# Reviewing a minibinder against a HigA family antidote protein

The binder covers a mostly helical surface of the target, where a hydrophobic patch is bordered by polar and charged side chains and the N-terminal loop. The target is a bacterial addiction module antidote protein of the HigA family, and the binder is a helical minibinder of 70 residues. All structures and effects on binding described here are computed predictions, not laboratory measurements.

Target sequence: MIPTNRRLTHPGTILKEMYLKPQDVSLRALSEAAGISRKHLSRIVNGHVGISPEVAMKLAAALDTTPELWINAQRNVDMYDARQRLSEWKPTRVFGELQPLEGEARTAGRKSERR

Starting binder: MFNAKDIIKFQKLLKKLNGGPDSGEEALDKIKKLLKKIKKESPALLEIFEDYAKIFVNRKEFKKFLKKLQ

Predicted starting complex, target first:
């Protein structure tokens, strides 16, 4: 079987399904406990906005988790999304070996093409 | 029936595995059993639980198990 590269679960879905629903925690209650607006939490839960490090720390404190849970869940989605955007992208040059200084004084001539 | 208590148990087992490699084999077996239960009883949730578990567990044998479970 060829594995499919599917989009990973958004941290907002993890928040909803693993933390809010099982304990019947409302967005209002979490908002009050964590100091995050209900509108912001709603957007997170619905997958419309990601979790910043500050929000990760607040959720961790309120839900008795580590901040790393939220940061890593967000990183996994962000990395997947970036890979999809860059699926046909290649760098103009790869560094990692010693380069002759005469041949490669700088790469400035290629910076404007990377935008 | 898969319920809120099962989800809380799942969370606790995953935290136990992340705490070290020593006595985690029993917890890993229980996590695998719960994932099989989810596949049977609430298959729409399976991917969510797999992705959640992968945040806590970075073990080759567990990744193999997840691929076979699909």
């Amino acid at each position: 079987m060829i594995p499919t590269n599917r989009r990973l679960t958004h941290p907002g879905t993890i928040l909803k399904e693993m933390y809010l629903k099982p304990q019947d925690v409302s967005l209002r209650a979490l908002s009050e406990a964590a100091g995050i607006s209900r509108k912001h939490l709603s957007r997170i839960v619905n997958g419309h906005v990601g979790i910043s490090p500050e929000v990760a720390m607040k959720l961790a404190a309120a839900l008795d988790t580590t901040p790393e849970l939220w940061i890593n869940a967000q990183r996994n989605v962000d990395m997947y999304d970036a890979r999809q955007r860059l699926s046909e992208w290649k760098p103009t040059r790869v560094f990692g070996e010693l380069q002759p200084l005469e041949g490669e004084a700088r790469t400035a001539g290629r910076k404007s093409e990377r935008r | 029936m898969f319920n809120a208590k099962d989800i809380i148990k799942f969370q606790k087992l995953l935290k136990k595995l992340n705490g070290g490699p020593d006595s985690g084999e029993e917890a890993l077996d229980k996590i695998k059993k719960l994932l099989k239960k989810i596949k049977k009883e609430s298959p729409a949730l399976l991917e969510i639980f797999e992705d959640y578990a992968k945040i806590f567990v970075n073990r080759k044998e567990f990744k193999k198990f997840l691929k076979k479970l699909q």

Binder helix 1 lies against target M18, Y19 and P22. Helix 3 runs from target R6 and T9 across I14 and M18 to L69 and A73.

## Trial 1: Q11F+E47D+D51F

Binder Q11, in helix 1, hydrogen-bonds to the target's M18 backbone. In helix 3, E47 and D51 form salt bridges with target R6, and D51 hydrogen-bonds to target T9. The modelled interface deteriorates sharply, leaving no reliable pose. Phenylalanine cannot replace either side chain's hydrogen bonds, a plausible cause.

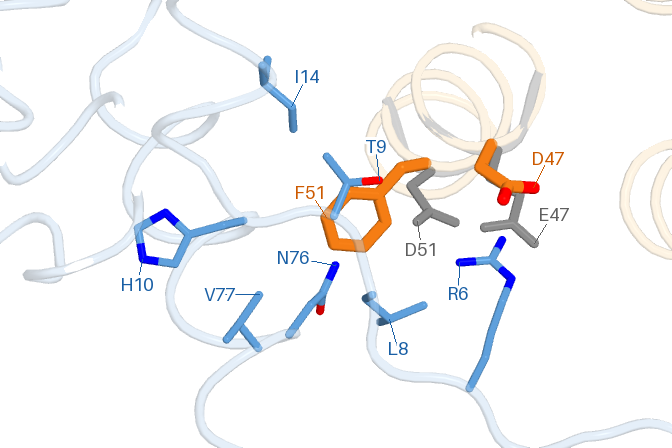
D51F and E47D laid onto the earlier pose near target R6, L8 and T9, with old side chains gray, new ones orange and target residues blue. Each close-up shows one of several predicted models, with close polar atoms joined by dashes; only those that persist from model to model count as bonds in the text.

## Trial 2: I7W+I48Y

Binder I7, in helix 1, rests on target M18 and P22, while I48, in helix 3, meets target T9, T13 and E17. The modelled interface deteriorates greatly, and the binder's placement becomes uncertain. One or both rings may be too bulky.

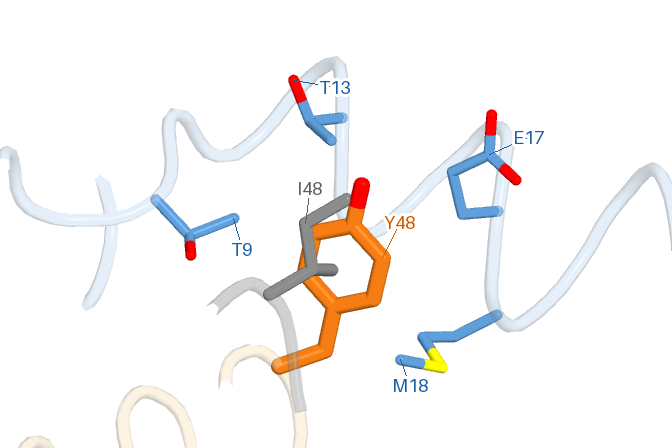
I48Y beside target T9, T13, E17 and M18.

## Trial 3: Q11F+D51S+Y52I

Alongside the hydrogen-bonding Q11 and D51, this trial changes binder Y52, which covers target I14, M18, Y19 and L69 from helix 3. A large deterioration of the modelled interface follows. No dependable pose emerges, so lost polar bonds and lost aromatic packing are only candidate explanations.

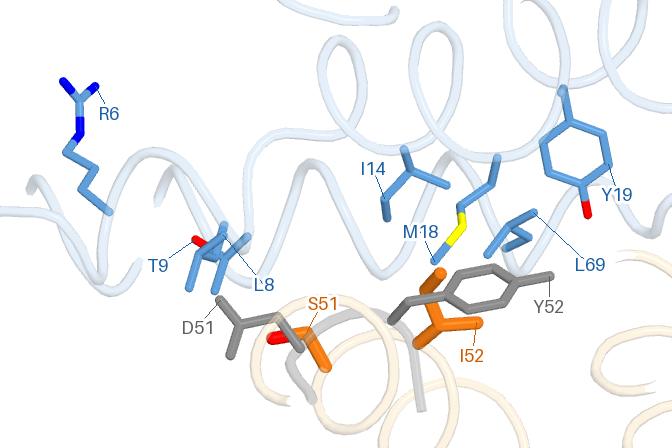
Y52I and D51S with target R6, T9, I14, M18 and Y19.

## Trial 4: A4K+K54Y

Binder A4, in helix 1, touches target P22, and K54, in helix 3, sits near the similarly charged target R6. The modelled interface improves, and both changes are carried forward.

K4 keeps the P22 contact and adds a salt bridge to target D24. Y54 lies against target M1, I2 and L8 and hydrogen-bonds to the I2 backbone. The new charge pair, the relief of repulsion and the hold on the N-terminal loop could each contribute.

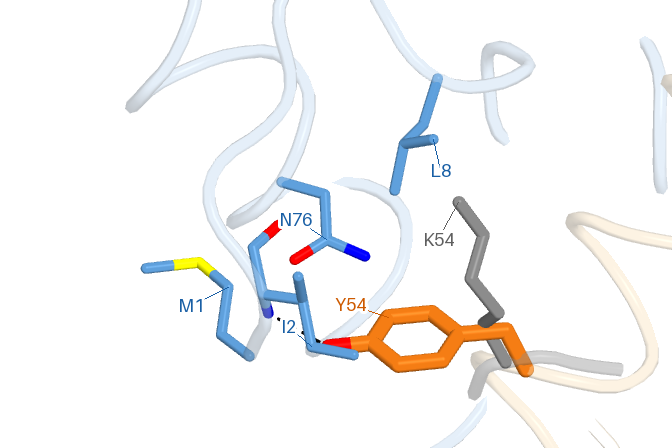
K54Y among target M1, I2, L8 and N76.

## Trial 5: I48Q+F49V+D51Q

In helix 3, binder I48 contacts target T9, T13 and E17, F49 touches target M18, and D51 bonds to target R6 and T9. Against the best design so far, the modelled interface deteriorates severely, with no trustworthy pose. Reduced hydrophobic surface and the loss of aspartate's charge may both matter.

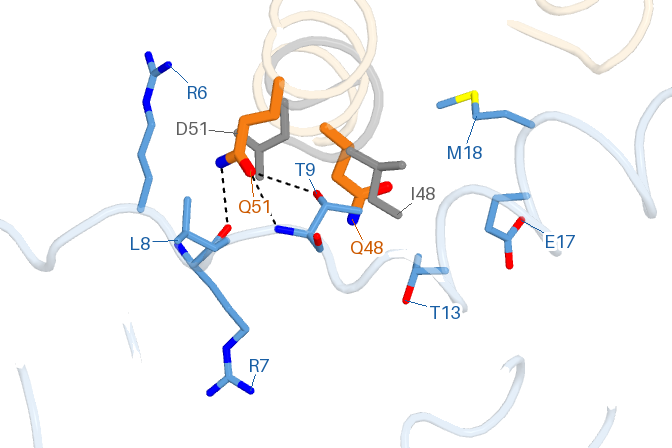
D51Q and I48Q near target R6, T9, T13 and E17.

## Trial 6: E47R+Q70D

Binder E47 pairs with target R6, while the C-terminal Q70 has no lasting target contact. Here the modelled interface deteriorates greatly. R47 still touches R6, now bringing like charges together, and D70 remains off the interface. Repulsion is conceivable, but this pair does not show which change is responsible.

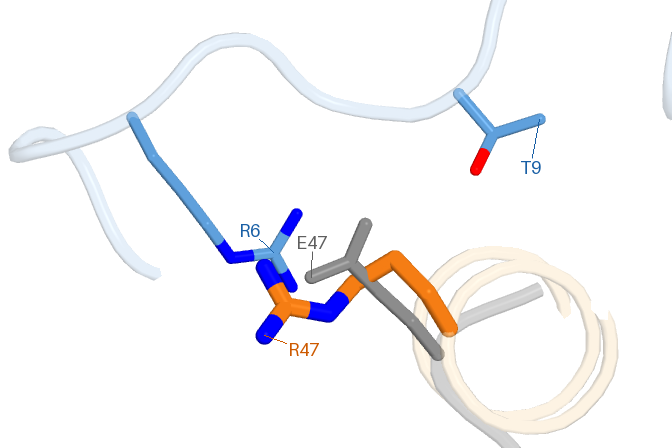
E47R beside target R6 and T9.

## Trial 7: K4Q+I7F+Y54W

Binder K4 pairs with target D24, I7 contacts target M18 and P22, and Y54 holds the target's N-terminal loop. The modelled interface deteriorates steeply, and the binder cannot be placed with confidence. Glutamine gives up the salt bridge, and the larger side chains may fit poorly.

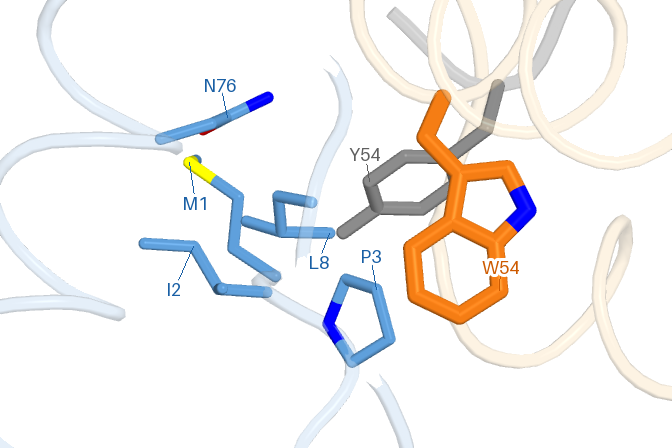
Y54W with target M1, I2, P3, L8 and N76.

## Trial 8: E47V+I48V

Binder E47 forms a salt bridge with target R6, and I48 lies on target T9, T13 and E17. The modelled interface holds about level, and neither change is kept. V47 only grazes R6 and T9, while V48 trades E17 for target M18. The salt bridge from position 47 therefore seems dispensable.

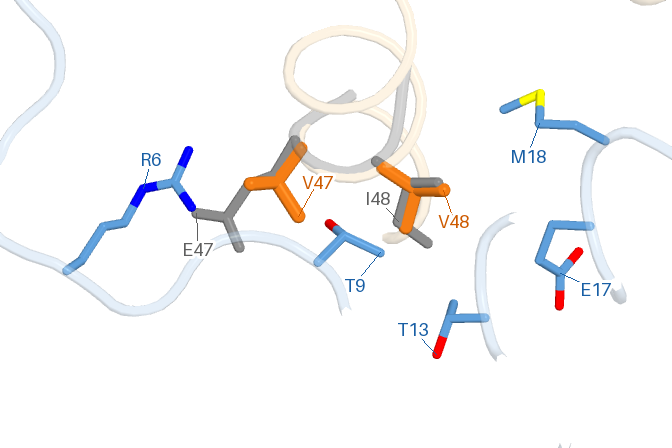
I48V and E47V near target R6, T9, T13 and M18.

## Trial 9: D51S+I55F

Binder D51 bonds to target R6 and T9, and I55, one turn along helix 3, touches target N72 and A73. With these changes the modelled interface deteriorates. S51 keeps the hydrogen bonds to T9 but loses the salt bridge, while F55 additionally reaches target L8 and N76. The missing charge or crowding by the ring may outweigh the added contact.

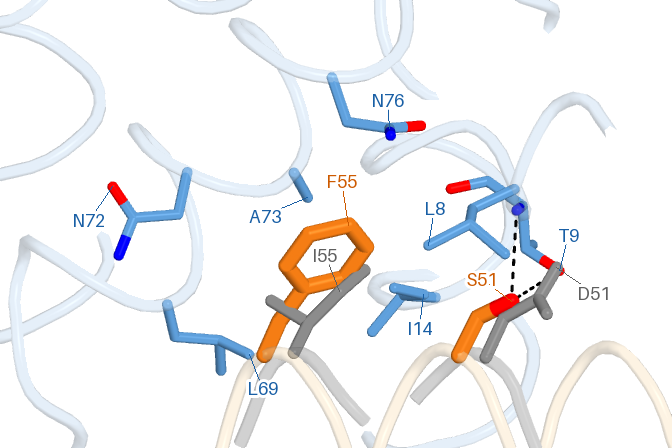
I55F and D51S with target L8, T9, N72, A73 and N76.

## Trial 10: E47R+I55A+K63H

Binder E47 pairs with target R6, I55 meets target N72 and A73, and K63, in helix 4, makes no consistent contact. The modelled interface improves, making this the best design so far.

A55 retains both neighbours and its backbone hydrogen-bonds to N72, while binder Y54 gains target N76. A smaller side chain may let helix 3 settle closer, though no change is isolated. R47 again sits beside R6, so that repulsion alone is unlikely to explain trial 6.

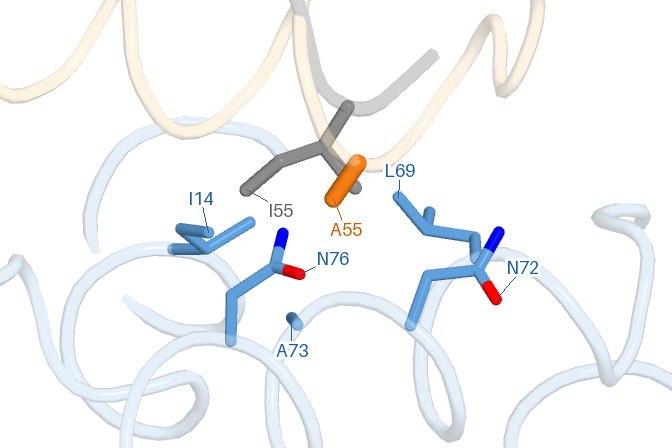
I55A facing target L69, N72, A73 and N76.

## Trial 11: I7L+D51I

Binder I7 touches target M18 and P22, and D51 hydrogen-bonds to the side chain and backbone of target T9. The modelled interface deteriorates sharply. L7 keeps the same partners, whereas I51 touches T9 without bonding to it, and binder R47 and I48 lose contact with target R6 and T9 respectively. Losing aspartate is the likelier cause.

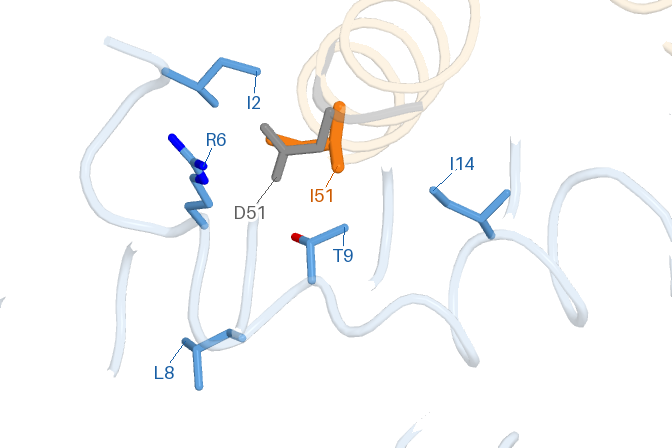
D51I near target R6, L8 and T9.

## Trial 12: Y52F+F56M+N58P

Binder Y52 covers the hydrophobic patch and hydrogen-bonds to target Y19. F56, in helix 3, rests on target L69, and N58, in the following loop, on target N72. The result is a deterioration of the modelled interface.

F52 keeps the packing without the hydrogen bond, M56 merely brushes Y19 and L69, and P58 has no stable contact. Any of these losses, or proline's backbone constraint, could contribute.

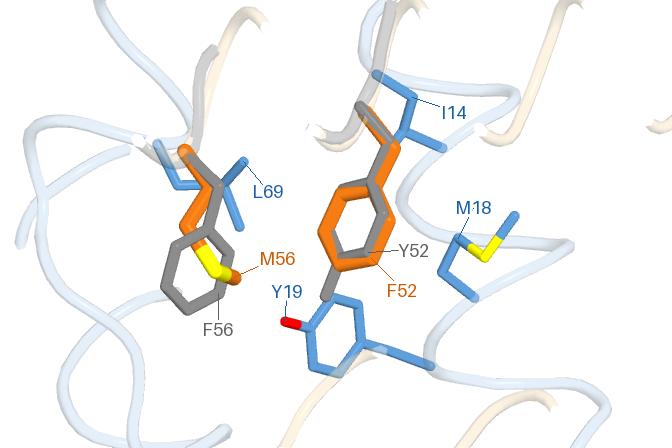
Y52F and F56M over target I14, M18, Y19 and L69.

## Trial 13: F49A+Y52F

Binder F49 touches target M18, and Y52 lies on the hydrophobic patch with its hydroxyl bonded to target Y19. The modelled interface improves, and both changes are kept.

A49 still reaches M18, and F52 preserves the ring's packing. Binder I48 gains M18, while K15 and Y54 gain hydrogen bonds to the backbones of target D64 and M1 respectively. Less bulk may allow better seating. The hydroxyl appears unnecessary, which points toward F56M or N58P in trial 12.

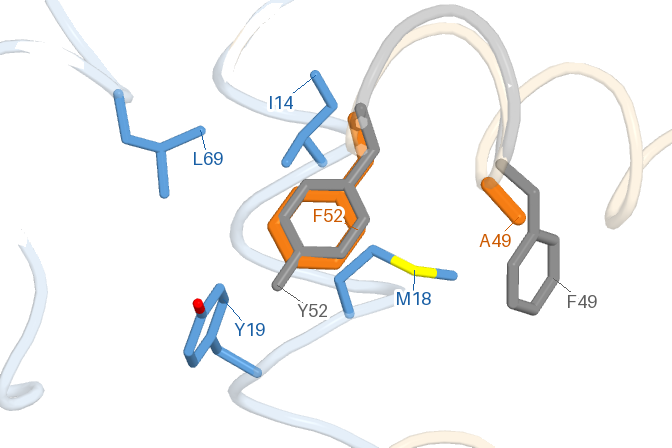
Y52F and F49A with target I14, M18, Y19 and L69.

## Trial 14: A55F+F56Q+F65I

Binder A55 sits against target N72 and A73, F56 contacts target L69, and F65, in helix 4, has no persistent target contact. The modelled interface deteriorates greatly.

F55 adds target L8, I14 and N76, Q56 still touches L69, and binder A49 loses target M18. As in trial 9, a ring at 55 may wedge the helix outward. A polar residue at 56 or disturbed binder packing at 65 could also be responsible.

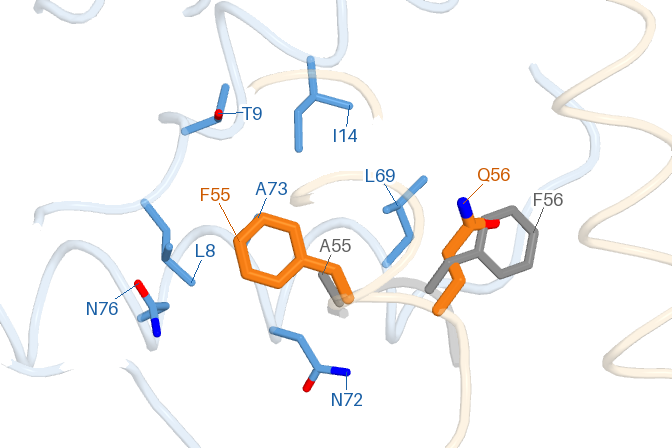
A55F and F56Q among target L8, I14, L69, N72 and A73.

## Trial 15: A49M+F56A+K67D

Binder A49 touches target M18, F56 covers target L69, and K67, in helix 4, grazes target M1. The modelled interface deteriorates. M49 stays on M18 and D67 rests against M1, but A56 scarcely reaches L69. Lost hydrophobic cover is a likely reason, possibly alongside renewed bulk at 49.

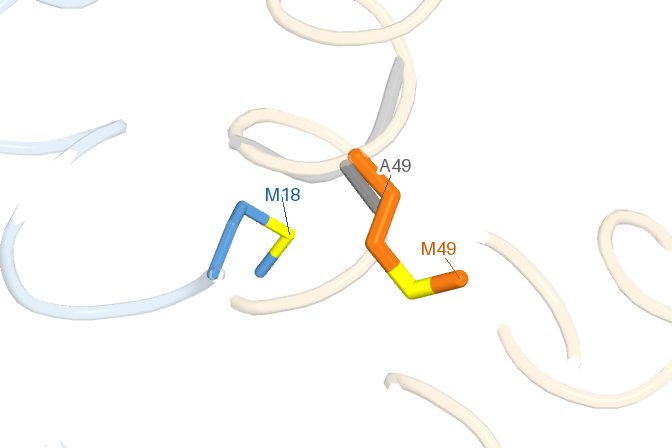
A49M beside target M18.

## Trial 16: G19S+K67D

Binder G19, in helix 1, has no regular target contact, and K67 lightly touches target M1. The modelled interface is essentially unchanged, so the best design so far stands. S19 stays off the interface, while D67 contacts M1 and hydrogen-bonds to its backbone. This suggests that K67D is not the main liability in trial 15.

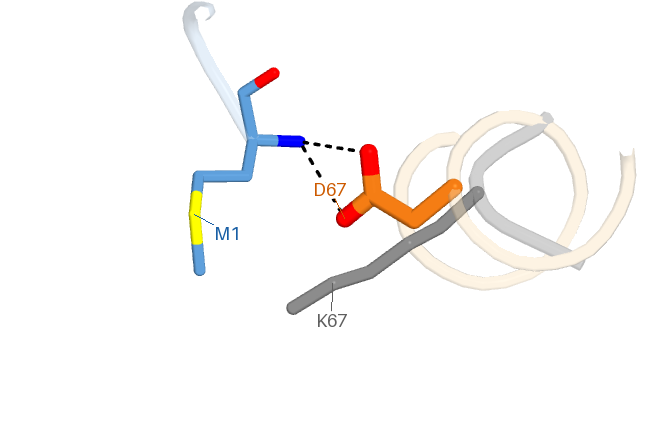
K67D beside target M1.

## Trial 17: Q11T+D51A+F56D

Binder Q11 hydrogen-bonds to target Q23 and the M18 backbone, D51 bonds to target R6 and T9, and F56 covers target L69. The modelled interface deteriorates severely, and no pose is credible. Alanine cannot make aspartate's bonds, threonine may be too short, and a charge probably suits L69 poorly.

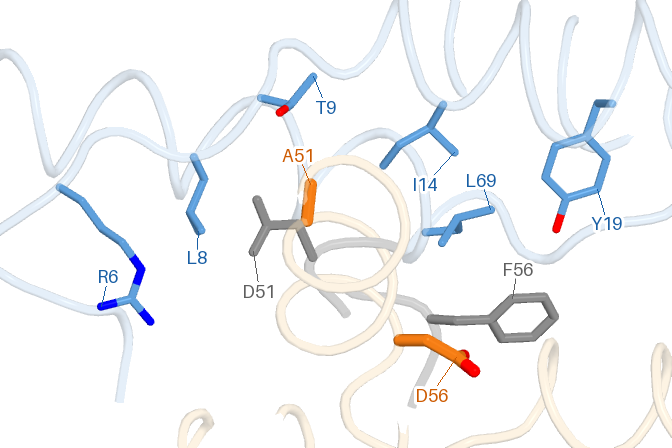
D51A and F56D with target R6, T9, Y19 and L69.

## Trial 18: Y54K+F56E

Binder Y54 contacts target M1, I2 and N76, and F56 lies on target L69. With both rings replaced by charged side chains, the modelled interface deteriorates. K54 only skims N76, E56 hardly meets target Y19 and L69, and binder D51 loses its salt bridge to target R6. Lost aromatic packing at either site could explain this.

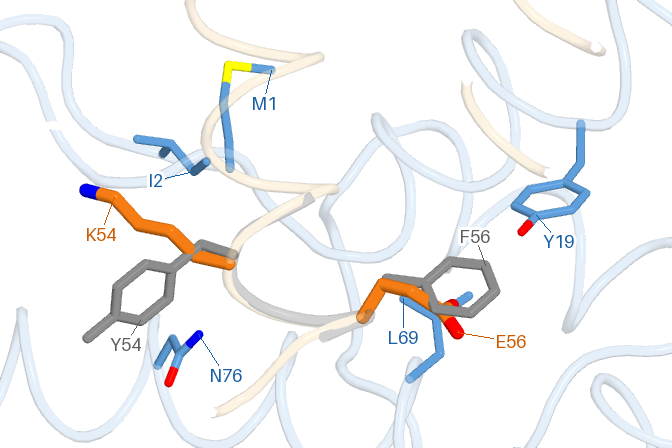
Y54K and F56E near target M1, I2, L69 and N76.

## The final design: A4K+E47R+F49A+Y52F+K54Y+I55A+K63H

The best design overall comes from trial 13 and includes the changes from trials 4 and 10. Its modelled interface improves greatly on the start and is predicted with confidence.

Final binder: MFNKKDIIKFQKLLKKLNGGPDSGEEALDKIKKLLKKIKKESPALLRIAEDFAYAFVNRKEFHKFLKKLQ

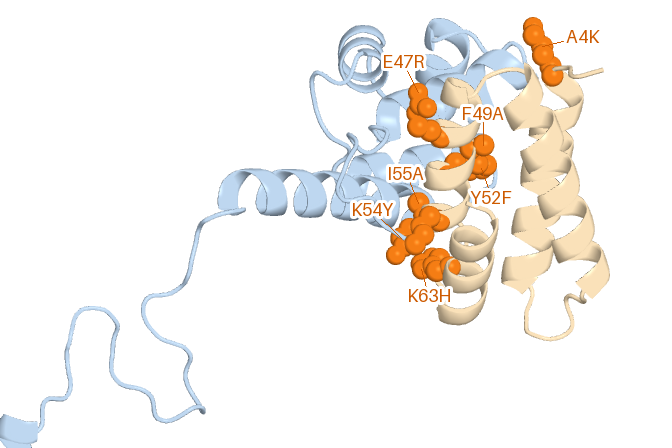
The final complex, with the target pale blue, the binder pale orange and side chains that differ from the start as orange spheres.

## What this target wants from a binder

The predictions favor aspartate at binder position 51, bonded to target T9 and R6. Every variant replacing it fares worse, though each also carries other changes. Around it, they favor an aliphatic residue at 48, phenylalanine at 52 on the hydrophobic patch, phenylalanine at 56 on target L69, and tyrosine at 54 against the target's N-terminus. Alanine suits 49 and 55, while 47 need not be acidic.

On helix 1, the favored design has K4 paired with target D24, I7 on target M18 and P22, Q11 bonded to target M18 and Q23, and K15 paired with target D64.

On the evidence of combined changes, the predictions disfavor aromatic bulk at 7, 48 and 55, removal of the ring at 56, and lysine at 54. Extra contacts alone are a poor guide: phenylalanine at 55 touches more of the target than alanine does, yet both variants carrying it have poorer modelled interfaces.